Engineer: What surface does this antibody Fv cover?

Analyst: It covers the end of a helix, the loop that follows and a second loop nearby, on a bacterial HicB-like antitoxin domain-containing protein. All structures and binding outcomes here are predictions, with no measured affinities behind them.

Engineer: The target sequence is: MKKYAIVVERAERNYAAYVPDLPGCVATGVTVEETERHLREAIELHIEGMREDGLEVPDPSSIVDYLEIAGGLL

The starting design is: VH: QVQLQESGPGLVKPSETLSLTCTVSGYPINSGFAWGWIRQPPGKGLEWIGSILGIDDTYYNPSLKTRVTISVDTSKNQFSLKLSSVTAADTAVYYCARNYLANKNGKLVISDAFVIWGQGTMVTVSS VL: QSALTQPPSASGSPGQSVTISCTGTSSDIGGYNYVSWYQQHPGKAPKLMIYEVSKRRSGVPDRFSGSKSGNTASLTVSGLQAEDEADYYCSSTDDSNNIVFGGGTKLTVL

The predicted pose of the binder on its target:
Amino acid sequence: MKKYAIVVERAERNYAAYVPDLPGCVATGVTVEETERHLREAIELHIEGMREDGLEVPDPSSIVDYLEIAGGLL
Amino acid sequence: QVQLQESGPGLVKPSETLSLTCTVSGYPINSGFAWGWIRQPPGKGLEWIGSILGIDDTYYNPSLKTRVTISVDTSKNQFSLKLSSVTAADTAVYYCARNYLANKNGKLVISDAFVIWGQGTMVTVSS
Amino acid sequence: QSALTQPPSASGSPGQSVTISCTGTSSDIGGYNYVSWYQQHPGKAPKLMIYEVSKRRSGVPDRFSGSKSGNTASLTVSGLQAEDEADYYCSSTDDSNNIVFGGGTKLTVL
């Protein structure tokens, strides 16, 4: 079981998400929870596609973190 | 198993538009891979024409960019090539292929690895 | 015009090793680890053998190997066999997100 970092972005009417270590693997949804469900399915399909094609699946290597920034710059 | 099959007319008149379709089976076309067109004139090397990610994110060879449109029809699981204003120089075998995205210094780029290819279709431009 | 330079031909006897070069620039081969090699038999579509400079696609014999140094990538085919007789193409991605191919090398097994 590998853990891939994901990023969920708010859009005007929905959410979009991507996987930094799987370029092109994306999903959308009307809520964060739905978007993550769709992204899980997209990840599984993407990995299956790479393996079926005989390619090495990239290992998870990204770390996503939060940095607190003083409010005067925002 | 993923399979790609080119279809379209084998003969196109000069100045007209070359139009080809690639039917993808065994994998949904809008699922995070790129889909490309490559051509090979008889007895010559390979030339990338362009690729598409999703339904509207296109990448074209600069030498062909003004004449090329690549599009996706998700309901038919197909992607298509249109090449306008053709001449005899456009005579070639045309391949469709699946390629991946890559990461270049934190920026997404299209990968040069085309893993699944169609069998190719010969298109001759002749009056 | 090809963006990547390959020798037009190469040859070797069965059991020998042959190396095919692919020379680009710092904007493609020299700048990134995205180099692929394709084998093409007459009348057939190209087959991806090597990607990301040195990774073999599953099912490709380990006698095929890839490497690079500076702006030049190399495909080495060891233990040559008759079925290795084919055209070989390299490819890369450049700074402008263009995919570029080499001009091809005809490998003859003597």
């Amino acid at each position: 079981m590998k853990k891939y970092a994901i990023v969920v972005e708010r859009a005007e009417r929905n959410y979009a998400a991507y996987v930094p270590d799987l370029p092109g693997c994306v999903a959308t949804g009307v809520t964060v929870e739905e978007t993550e469900r769709h992204l899980r399915e997209a990840i599984e399909l993407h990995i299956e596609g790479m393996r079926e094609d005989g390619l090495e699946v990239p290992d998870p290597s990204s770390i996503v973190d939060y940095l607190e920034i003083a409010g005067g710059l925002l | 198993q993923v399979q790609l099959q080119e279809s379209g007319p084998g003969l196109v008149k000069p100045s007209e538009t070359l139009s080809l379709t690639c039917t993808v089976s065994g994998y949904p076309i809008n699922s995070g891979f790129a889909w490309g067109w490559i051509r090979q004139p008889p007895g010559k090397g390979l030339e990338w024409i362009g690729s598409i990610l999703g339904i509207d994110d296109t990448y074209y060879n600069p030498s062909l960019k003004t004449r090329v449109t690549i599009s996706v029809d998700t309901s038919k699981n197909q992607f298509s090539l249109k090449l306008s204003s053709v001449t005899a120089a456009d005579t070639a075998v045309y391949y469709c292929a699946r390629n991946y995205l890559a990461n270049k210094n934190g920026k997404l780029v299209i990968s040069d690895a085309f893993v699944i290819w169609g069998q190719g279709t010969m298109v001759t431009v002749s009056s | 015009q090809s963006a990547l330079t390959q020798p037009p031909s190469a040859s070797g006897s069965p059991g020998q090793s042959v190396t095919i070069s692919c020379t680009g620039t710092s904007s493609d081969i020299g700048g990134y680890n995205y180099v692929s090699w394709y084998q093409q038999h007459p009348g057939k579509a190209p087959k991806l053998m090597i990607y990301e400079v040195s990774k073999r696609r599953s099912g490709v014999p380990d006698r095929f190997s890839g490497s690079k140094s500076g702006n030049t990538a190399s495909l080495t085919v060891s233990g040559l066999q008759a079925e290795d007789e084919a055209d070989y193409y390299c490819s890369s991605t450049d700074d402008s997100n263009n995919i570029v191919f080499g001009g091809g090398t005809k490998l003859t097994v003597l």

How do they meet?

Analyst: Numbering runs sequentially along each chain, with H: and L: marking the heavy and light chains and target residues left unprefixed. The heavy chain covers the helix from L45 to D53 and the loop at P23 and G24. The light chain meets the stretch from D53 to E56.

Engineer: What does H:L101M/L:Y51M do?

Analyst: H:L101 rests against P23 and G24, while L:Y51 lies on L55 and hydrogen-bonds to the backbone of E56. The variant is predicted to be damaging, and it has no reliable placement on the target. Methionine cannot supply the tyrosine's hydrogen bond, which may matter, but either replacement could be responsible.

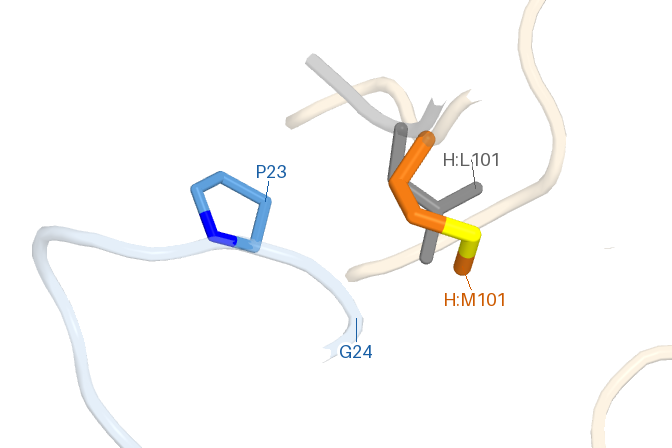
H:L101M beside target P23 and G24, with the old side chain gray, the new one orange and target residues blue. Only one of the repeated predictions is pictured each time, with dashes for its possible hydrogen bonds; the text counts only contacts that most of the models share.

Engineer: How does H:P28H fare?

Analyst: H:P28, in CDR-H1, sits against L45. With histidine there the antibody is less likely to bind, by the model, and its position becomes uncertain. Proline offers a small nonpolar surface and restrains the backbone, and histidine probably provides neither.

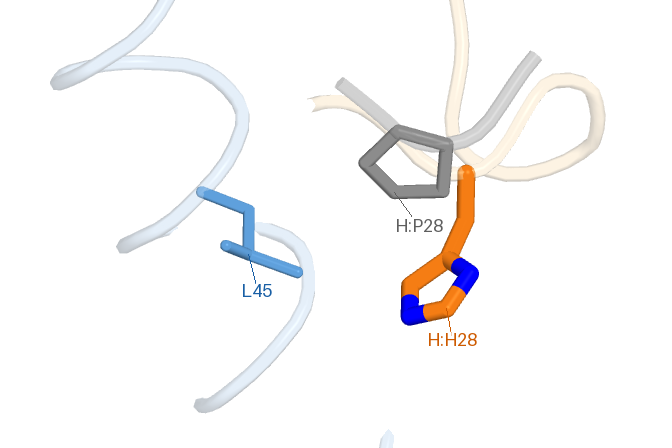
H:P28H near target L45.

Engineer: And H:L53D?

Analyst: H:L53, in CDR-H2, has no consistent contact with the target. The replacement is expected to enhance affinity greatly, and this becomes the best design so far. The aspartate makes no consistent contact either, so the interface does not explain the gain. An effect on loop shape or overall charge is only a guess.

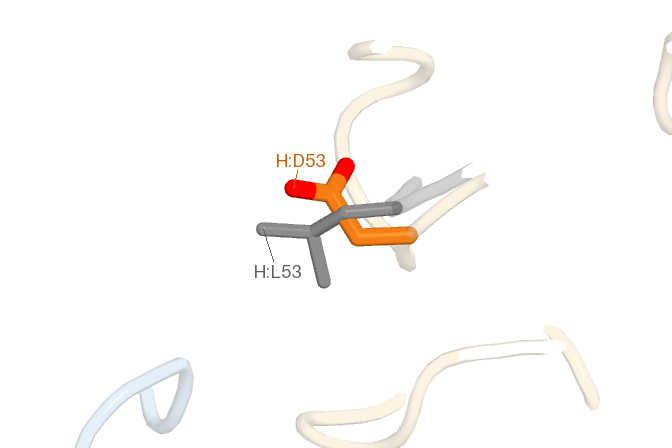
H:L53D, with no target residue close enough to be drawn.

Engineer: With that carried forward, what about L:Y51R/L:S58D?

Analyst: L:Y51 holds L55 and the E56 backbone, and L:S58 nestles against G54 with a backbone-to-backbone hydrogen bond. The pair is predicted to be severely damaging. No dependable binding mode emerges. Arginine may be a poor partner for the nonpolar L55, and aspartate adds negative charge near an acidic stretch, but their effects are not separated.

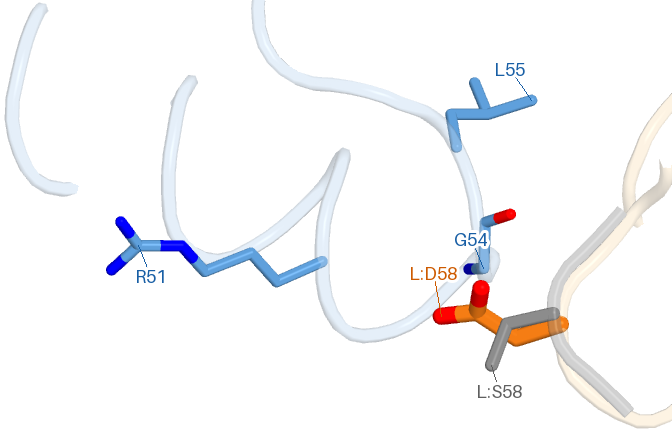
L:S58D, overlaid on the earlier design's pose, with target R51, G54 and L55.

Engineer: What happens with H:Y27I/H:P28F?

Analyst: H:Y27 lies across L45 and G49 and hydrogen-bonds to the L45 backbone, with H:P28 also touching L45. By the model, this variant is far less likely to bind. Its placement is unresolved. Both new side chains are hydrophobic, so this patch seems to need a particular shape, and perhaps the tyrosine hydroxyl, as well as nonpolar surface.

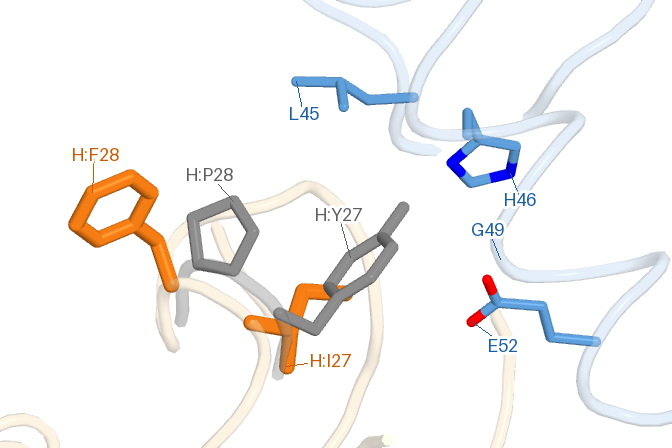
H:Y27I/H:P28F with target L45, H46, G49 and E52.

Engineer: How about H:G32S/H:L101V?

Analyst: H:G32 only grazes P23, G24, C25 and H46, and H:L101 covers P23 and G24. These replacements are expected to reduce affinity. Even so, the serine presses against C25 and H46 and hydrogen-bonds to H46, while the valine keeps both of the leucine's partners. The contacts do not account for the loss, though serine might crowd a tight spot.

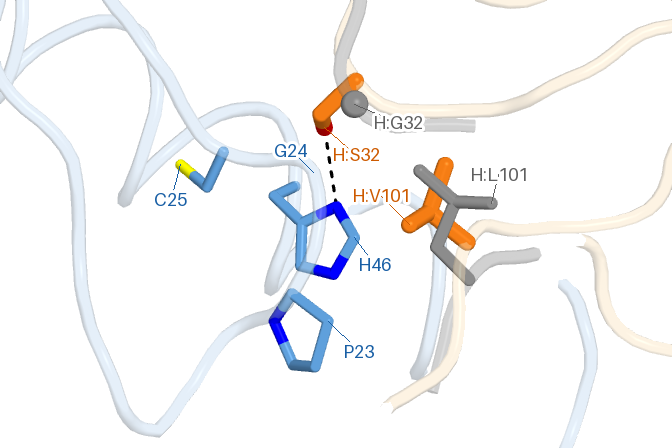
H:G32S/H:L101V with target P23, G24, C25 and H46.

Engineer: What comes of H:R98K/H:A102G?

Analyst: Both are in CDR-H3, where H:R98 forms a salt bridge with D53 and H:A102 brushes P23. The variant is predicted to be advantageous and is now the best design so far. Lysine keeps the salt bridge and also lies against D53, the glycine still brushes P23, and L:K55 gains packing with E56. Closer fit or a freer loop could be the cause, and this pair alone cannot say which.

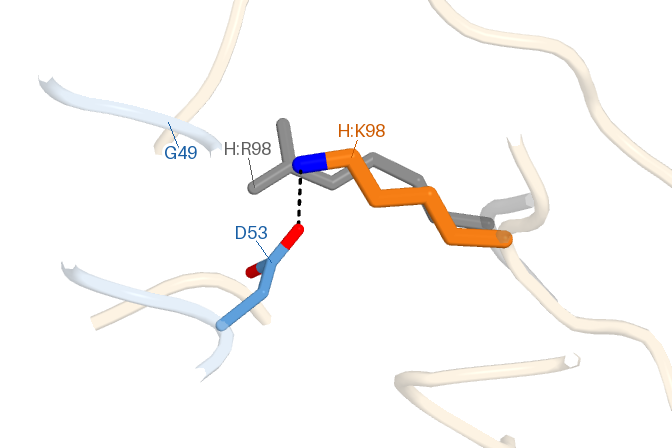
H:R98K with target G49 and D53.

Engineer: Building on that, what does H:F33L/H:L108Y give?

Analyst: H:F33 spans H46, G49 and M50 on the helix, and H:L108 touches P23. The model makes this variant less likely to bind. H:Y108 still meets P23, but H:L33 hardly reaches H46. H:Y100 picks up contacts with H46, G49 and M50, while H:Y27 loses its hydrogen bond and its G49 contact, and H:K98 its packing on D53. The flat ring may help seat its neighbours, though the second replacement could contribute.

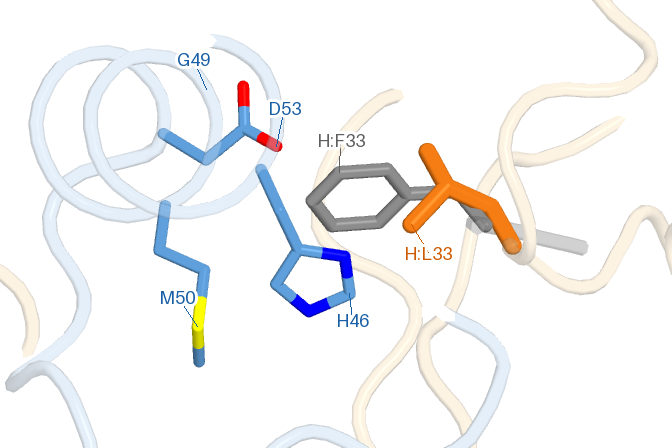
H:F33L with target H46, G49, M50 and D53.

Engineer: And H:F33Q/H:V115K?

Analyst: H:F33 covers that same helix face, and H:V115 sits against D53 and L55. Affinity is expected to drop sharply, with no convincing pose for the complex. Lysine might seem a natural partner for D53, but both replacements put flexible polar side chains where nonpolar ones fit, plausibly weakening the contacts with M50 and L55.

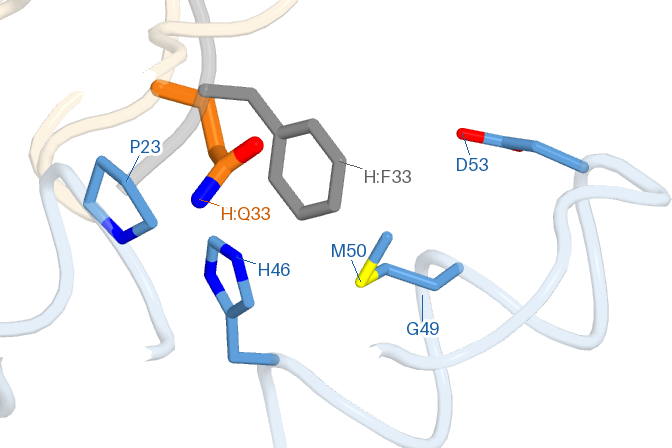
H:F33Q, overlaid on the earlier design's pose, with target P23, H46, G49, M50 and D53.

Engineer: What about H:F33Y/H:V115I at the same positions?

Analyst: Again the starting points are the ring on H46, G49 and M50 and the valine on D53 and L55. This pair is predicted to be damaging. All those contacts survive, and the tyrosine adds hydrogen bonds to the backbone of H46 and M50. The contacts give no clear reason, although both side chains grow and space may be limited.

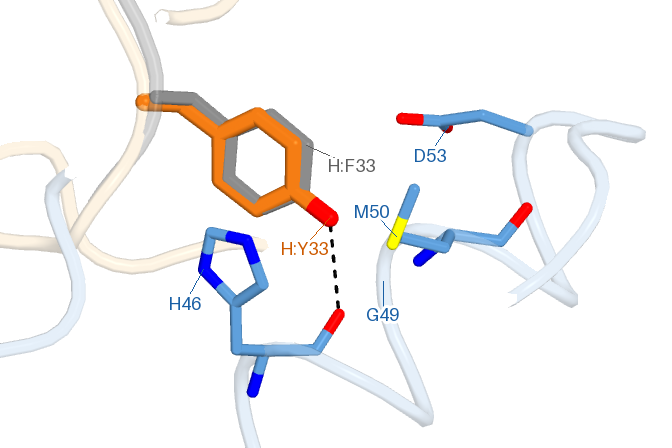
H:F33Y with target H46, G49, M50 and D53.

Engineer: What does H:K98R do by itself?

Analyst: H:K98 lies against D53 and forms a salt bridge with it. Restoring arginine is predicted to be tolerated, with essentially no change, so lysine stays. Arginine keeps the bridge and hydrogen-bonds to the G49 backbone. Either positive side chain appears to serve, which suggests that the earlier gain owes more to H:A102G.

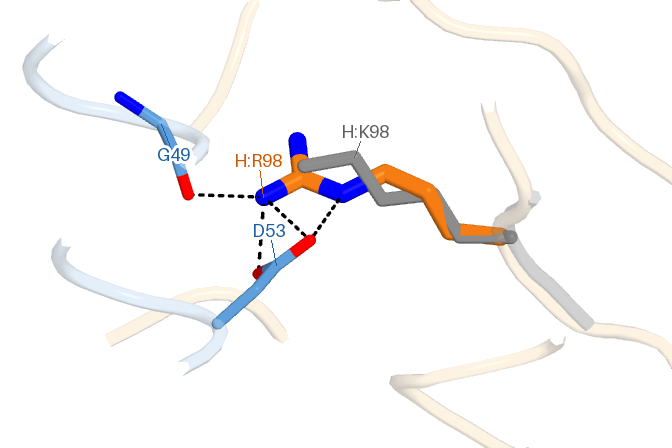
H:K98R with target G49 and D53.

Engineer: How does H:P28V/L:R56K turn out?

Analyst: H:P28 contacts L45, whereas L:R56 only skims G54. The variant is much less likely to bind, by the model. The lysine still skims G54, but the valine has no lasting target contact, and H:Y27 loses its hydrogen bond and its hold on L45 and G49. The disruption appears centred on CDR-H1.

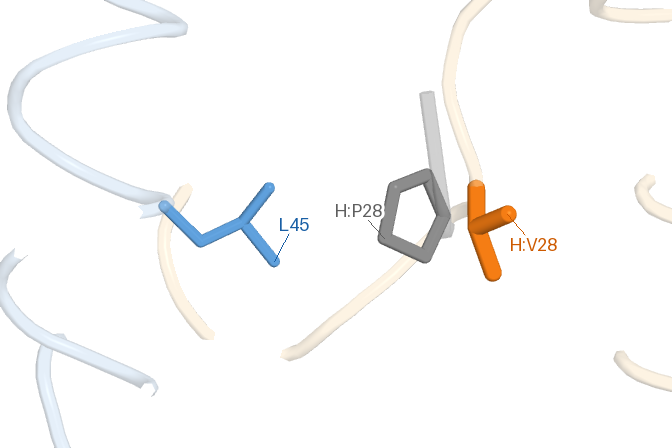
H:P28V near target L45, in the double variant.

Engineer: And H:P28V alone?

Analyst: Here only the proline against L45 changes. That is expected to reduce affinity, though less than the pair does. The valine again fails to engage, and H:Y27 loses the same contacts, so proline probably shapes the loop to present the tyrosine. L:R56K seems to add to the pair's loss, for reasons its contacts do not reveal.

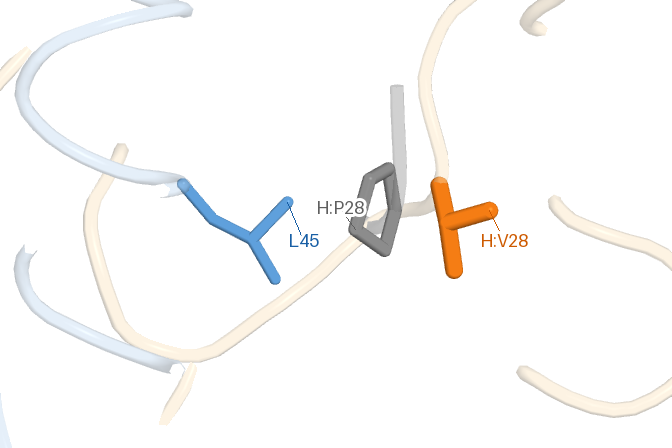
H:P28V near target L45, as a single replacement.

Engineer: What is the outcome for H:F33Y/H:K98R?

Analyst: H:F33 rests on H46, G49 and M50, and H:K98 pairs with D53. The combination is predicted to be damaging. Arginine keeps the salt bridge, and tyrosine again bonds to the H46 and M50 backbone, but it no longer packs against M50. Since H:K98R alone is neutral, the tyrosine is the likely cause. Burying its hydroxyl may cost more than the hydrogen bonds repay.

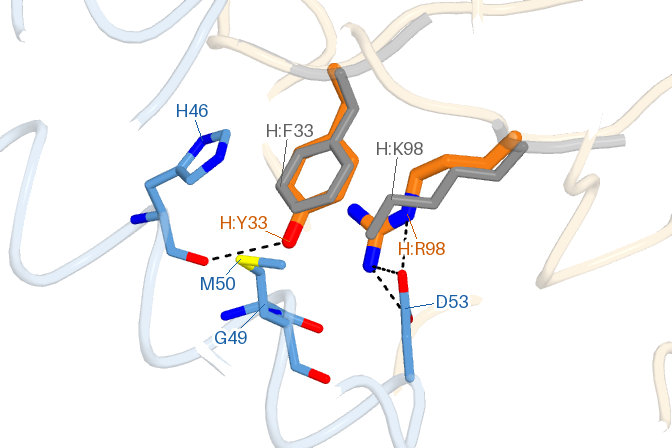
H:F33Y/H:K98R with target H46, G49, M50 and D53.

Engineer: What about H:G32V/H:G102R?

Analyst: H:G32 lies lightly against P23, G24, C25 and H46, and H:G102 just reaches P23. A large fall in affinity is expected, and the model finds no trustworthy placement. Either glycine may be providing clearance or a backbone conformation that a larger residue cannot match.

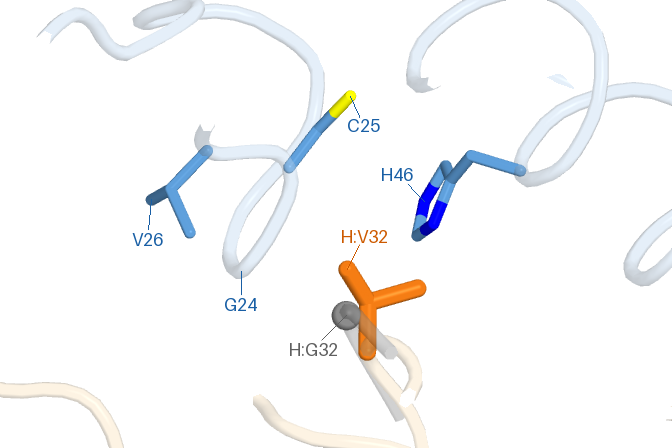
H:G32V with target G24, C25, V26 and H46.

Engineer: How does H:N103D/H:V115T do?

Analyst: H:N103 has glancing contact with P20 and P23, and H:V115 sits on D53 and L55. This variant is more likely to bind, by the model, and becomes the best design so far. Threonine keeps both contacts and adds a hydrogen bond to D53. The aspartate only grazes P23, and L:K55 loses its packing with E56. A hydroxyl on a valine-sized side chain plausibly suits this half-polar site, but H:N103D may share the credit.

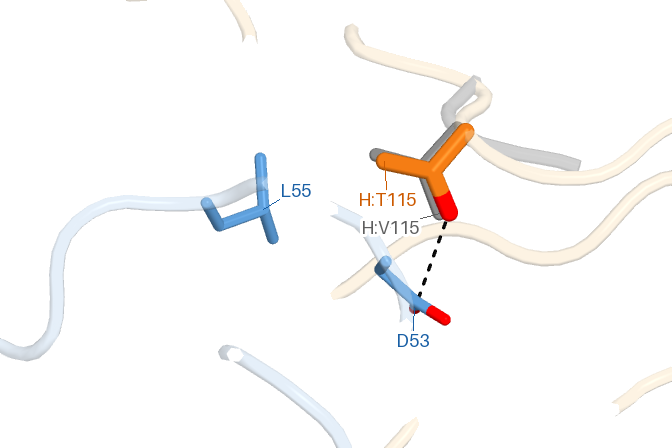
H:V115T with target D53 and L55.

Engineer: From there, what does H:Y27L/H:G102F do?

Analyst: H:Y27 covers L45 and G49 and bonds to the L45 backbone, while H:G102 sits at the edge of P23. The pair is predicted to be strongly damaging. Leucine keeps only the packing on L45, and phenylalanine still just grazes P23, though H:S31 gains a backbone hydrogen bond to H46. Losing the tyrosine's contacts or the glycine's freedom could each explain it.

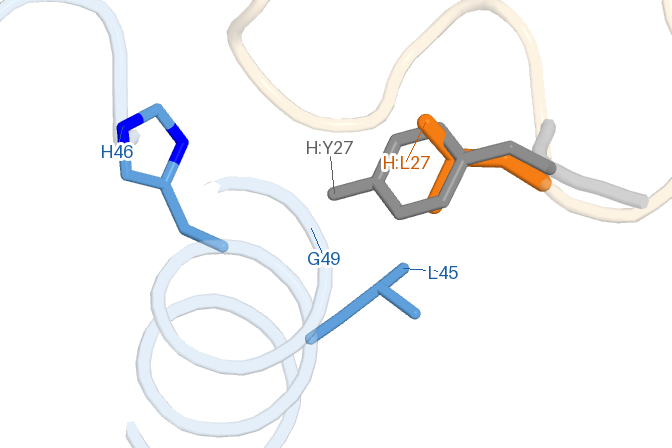
H:Y27L with target L45, H46 and G49.

Engineer: And H:L108N?

Analyst: H:L108 leans on P23. Asparagine is predicted to be tolerated, leaving affinity about the same, and the leucine stays. The new side chain has only faint contact with P23 and G24, so packing here seems to contribute little.

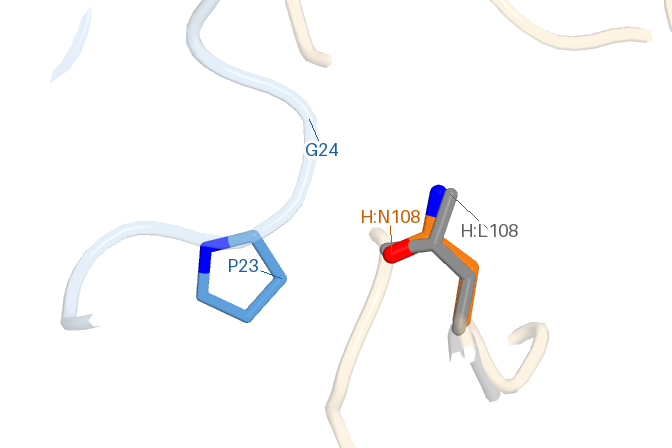
H:L108N with target P23 and G24.

Engineer: Which design is best overall?

Analyst: The one carrying H:L53D/H:R98K/H:A102G/H:N103D/H:V115T. It has a confidently modelled interface and is predicted to bind far better than the start.

Its sequence is: VH: QVQLQESGPGLVKPSETLSLTCTVSGYPINSGFAWGWIRQPPGKGLEWIGSIDGIDDTYYNPSLKTRVTISVDTSKNQFSLKLSSVTAADTAVYYCAKNYLGDKNGKLVISDAFTIWGQGTMVTVSS VL: QSALTQPPSASGSPGQSVTISCTGTSSDIGGYNYVSWYQQHPGKAPKLMIYEVSKRRSGVPDRFSGSKSGNTASLTVSGLQAEDEADYYCSSTDDSNNIVFGGGTKLTVL

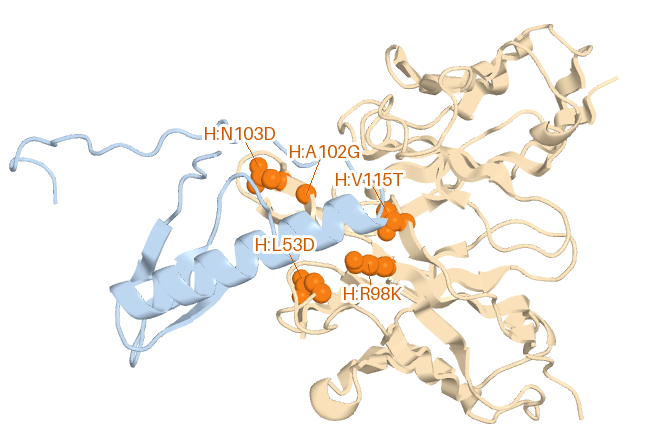
The whole final complex, with the target pale blue, the binder pale orange and side chains that differ from the start as orange spheres.

Engineer: So what does this target want from a binder?

Analyst: On the helix, the predictions favor H:Y27 and H:P28 together over L45 and G49, and the plain aromatic ring of H:F33 across H46, G49 and M50. At D53 they favor lysine or arginine at H:98, with a compact threonine at H:115 reaching both D53 and L55. They favor keeping L:Y51 and L:S58, which join L:K55 and L:R57 in holding the stretch from D53 to E56, largely through its backbone.

Near P23 they favor glycine at H:32 and H:102 and retain H:L101 and H:D103, while H:108 accepts leucine or asparagine. Aspartate at H:53 is strongly favored despite lying off the interface. Several of these preferences rest on paired replacements and are less certain for that. The predictions argue against replacing the proline, enlarging the glycines, putting long polar side chains on nonpolar patches, or assuming that an extra hydrogen bond makes a better fit.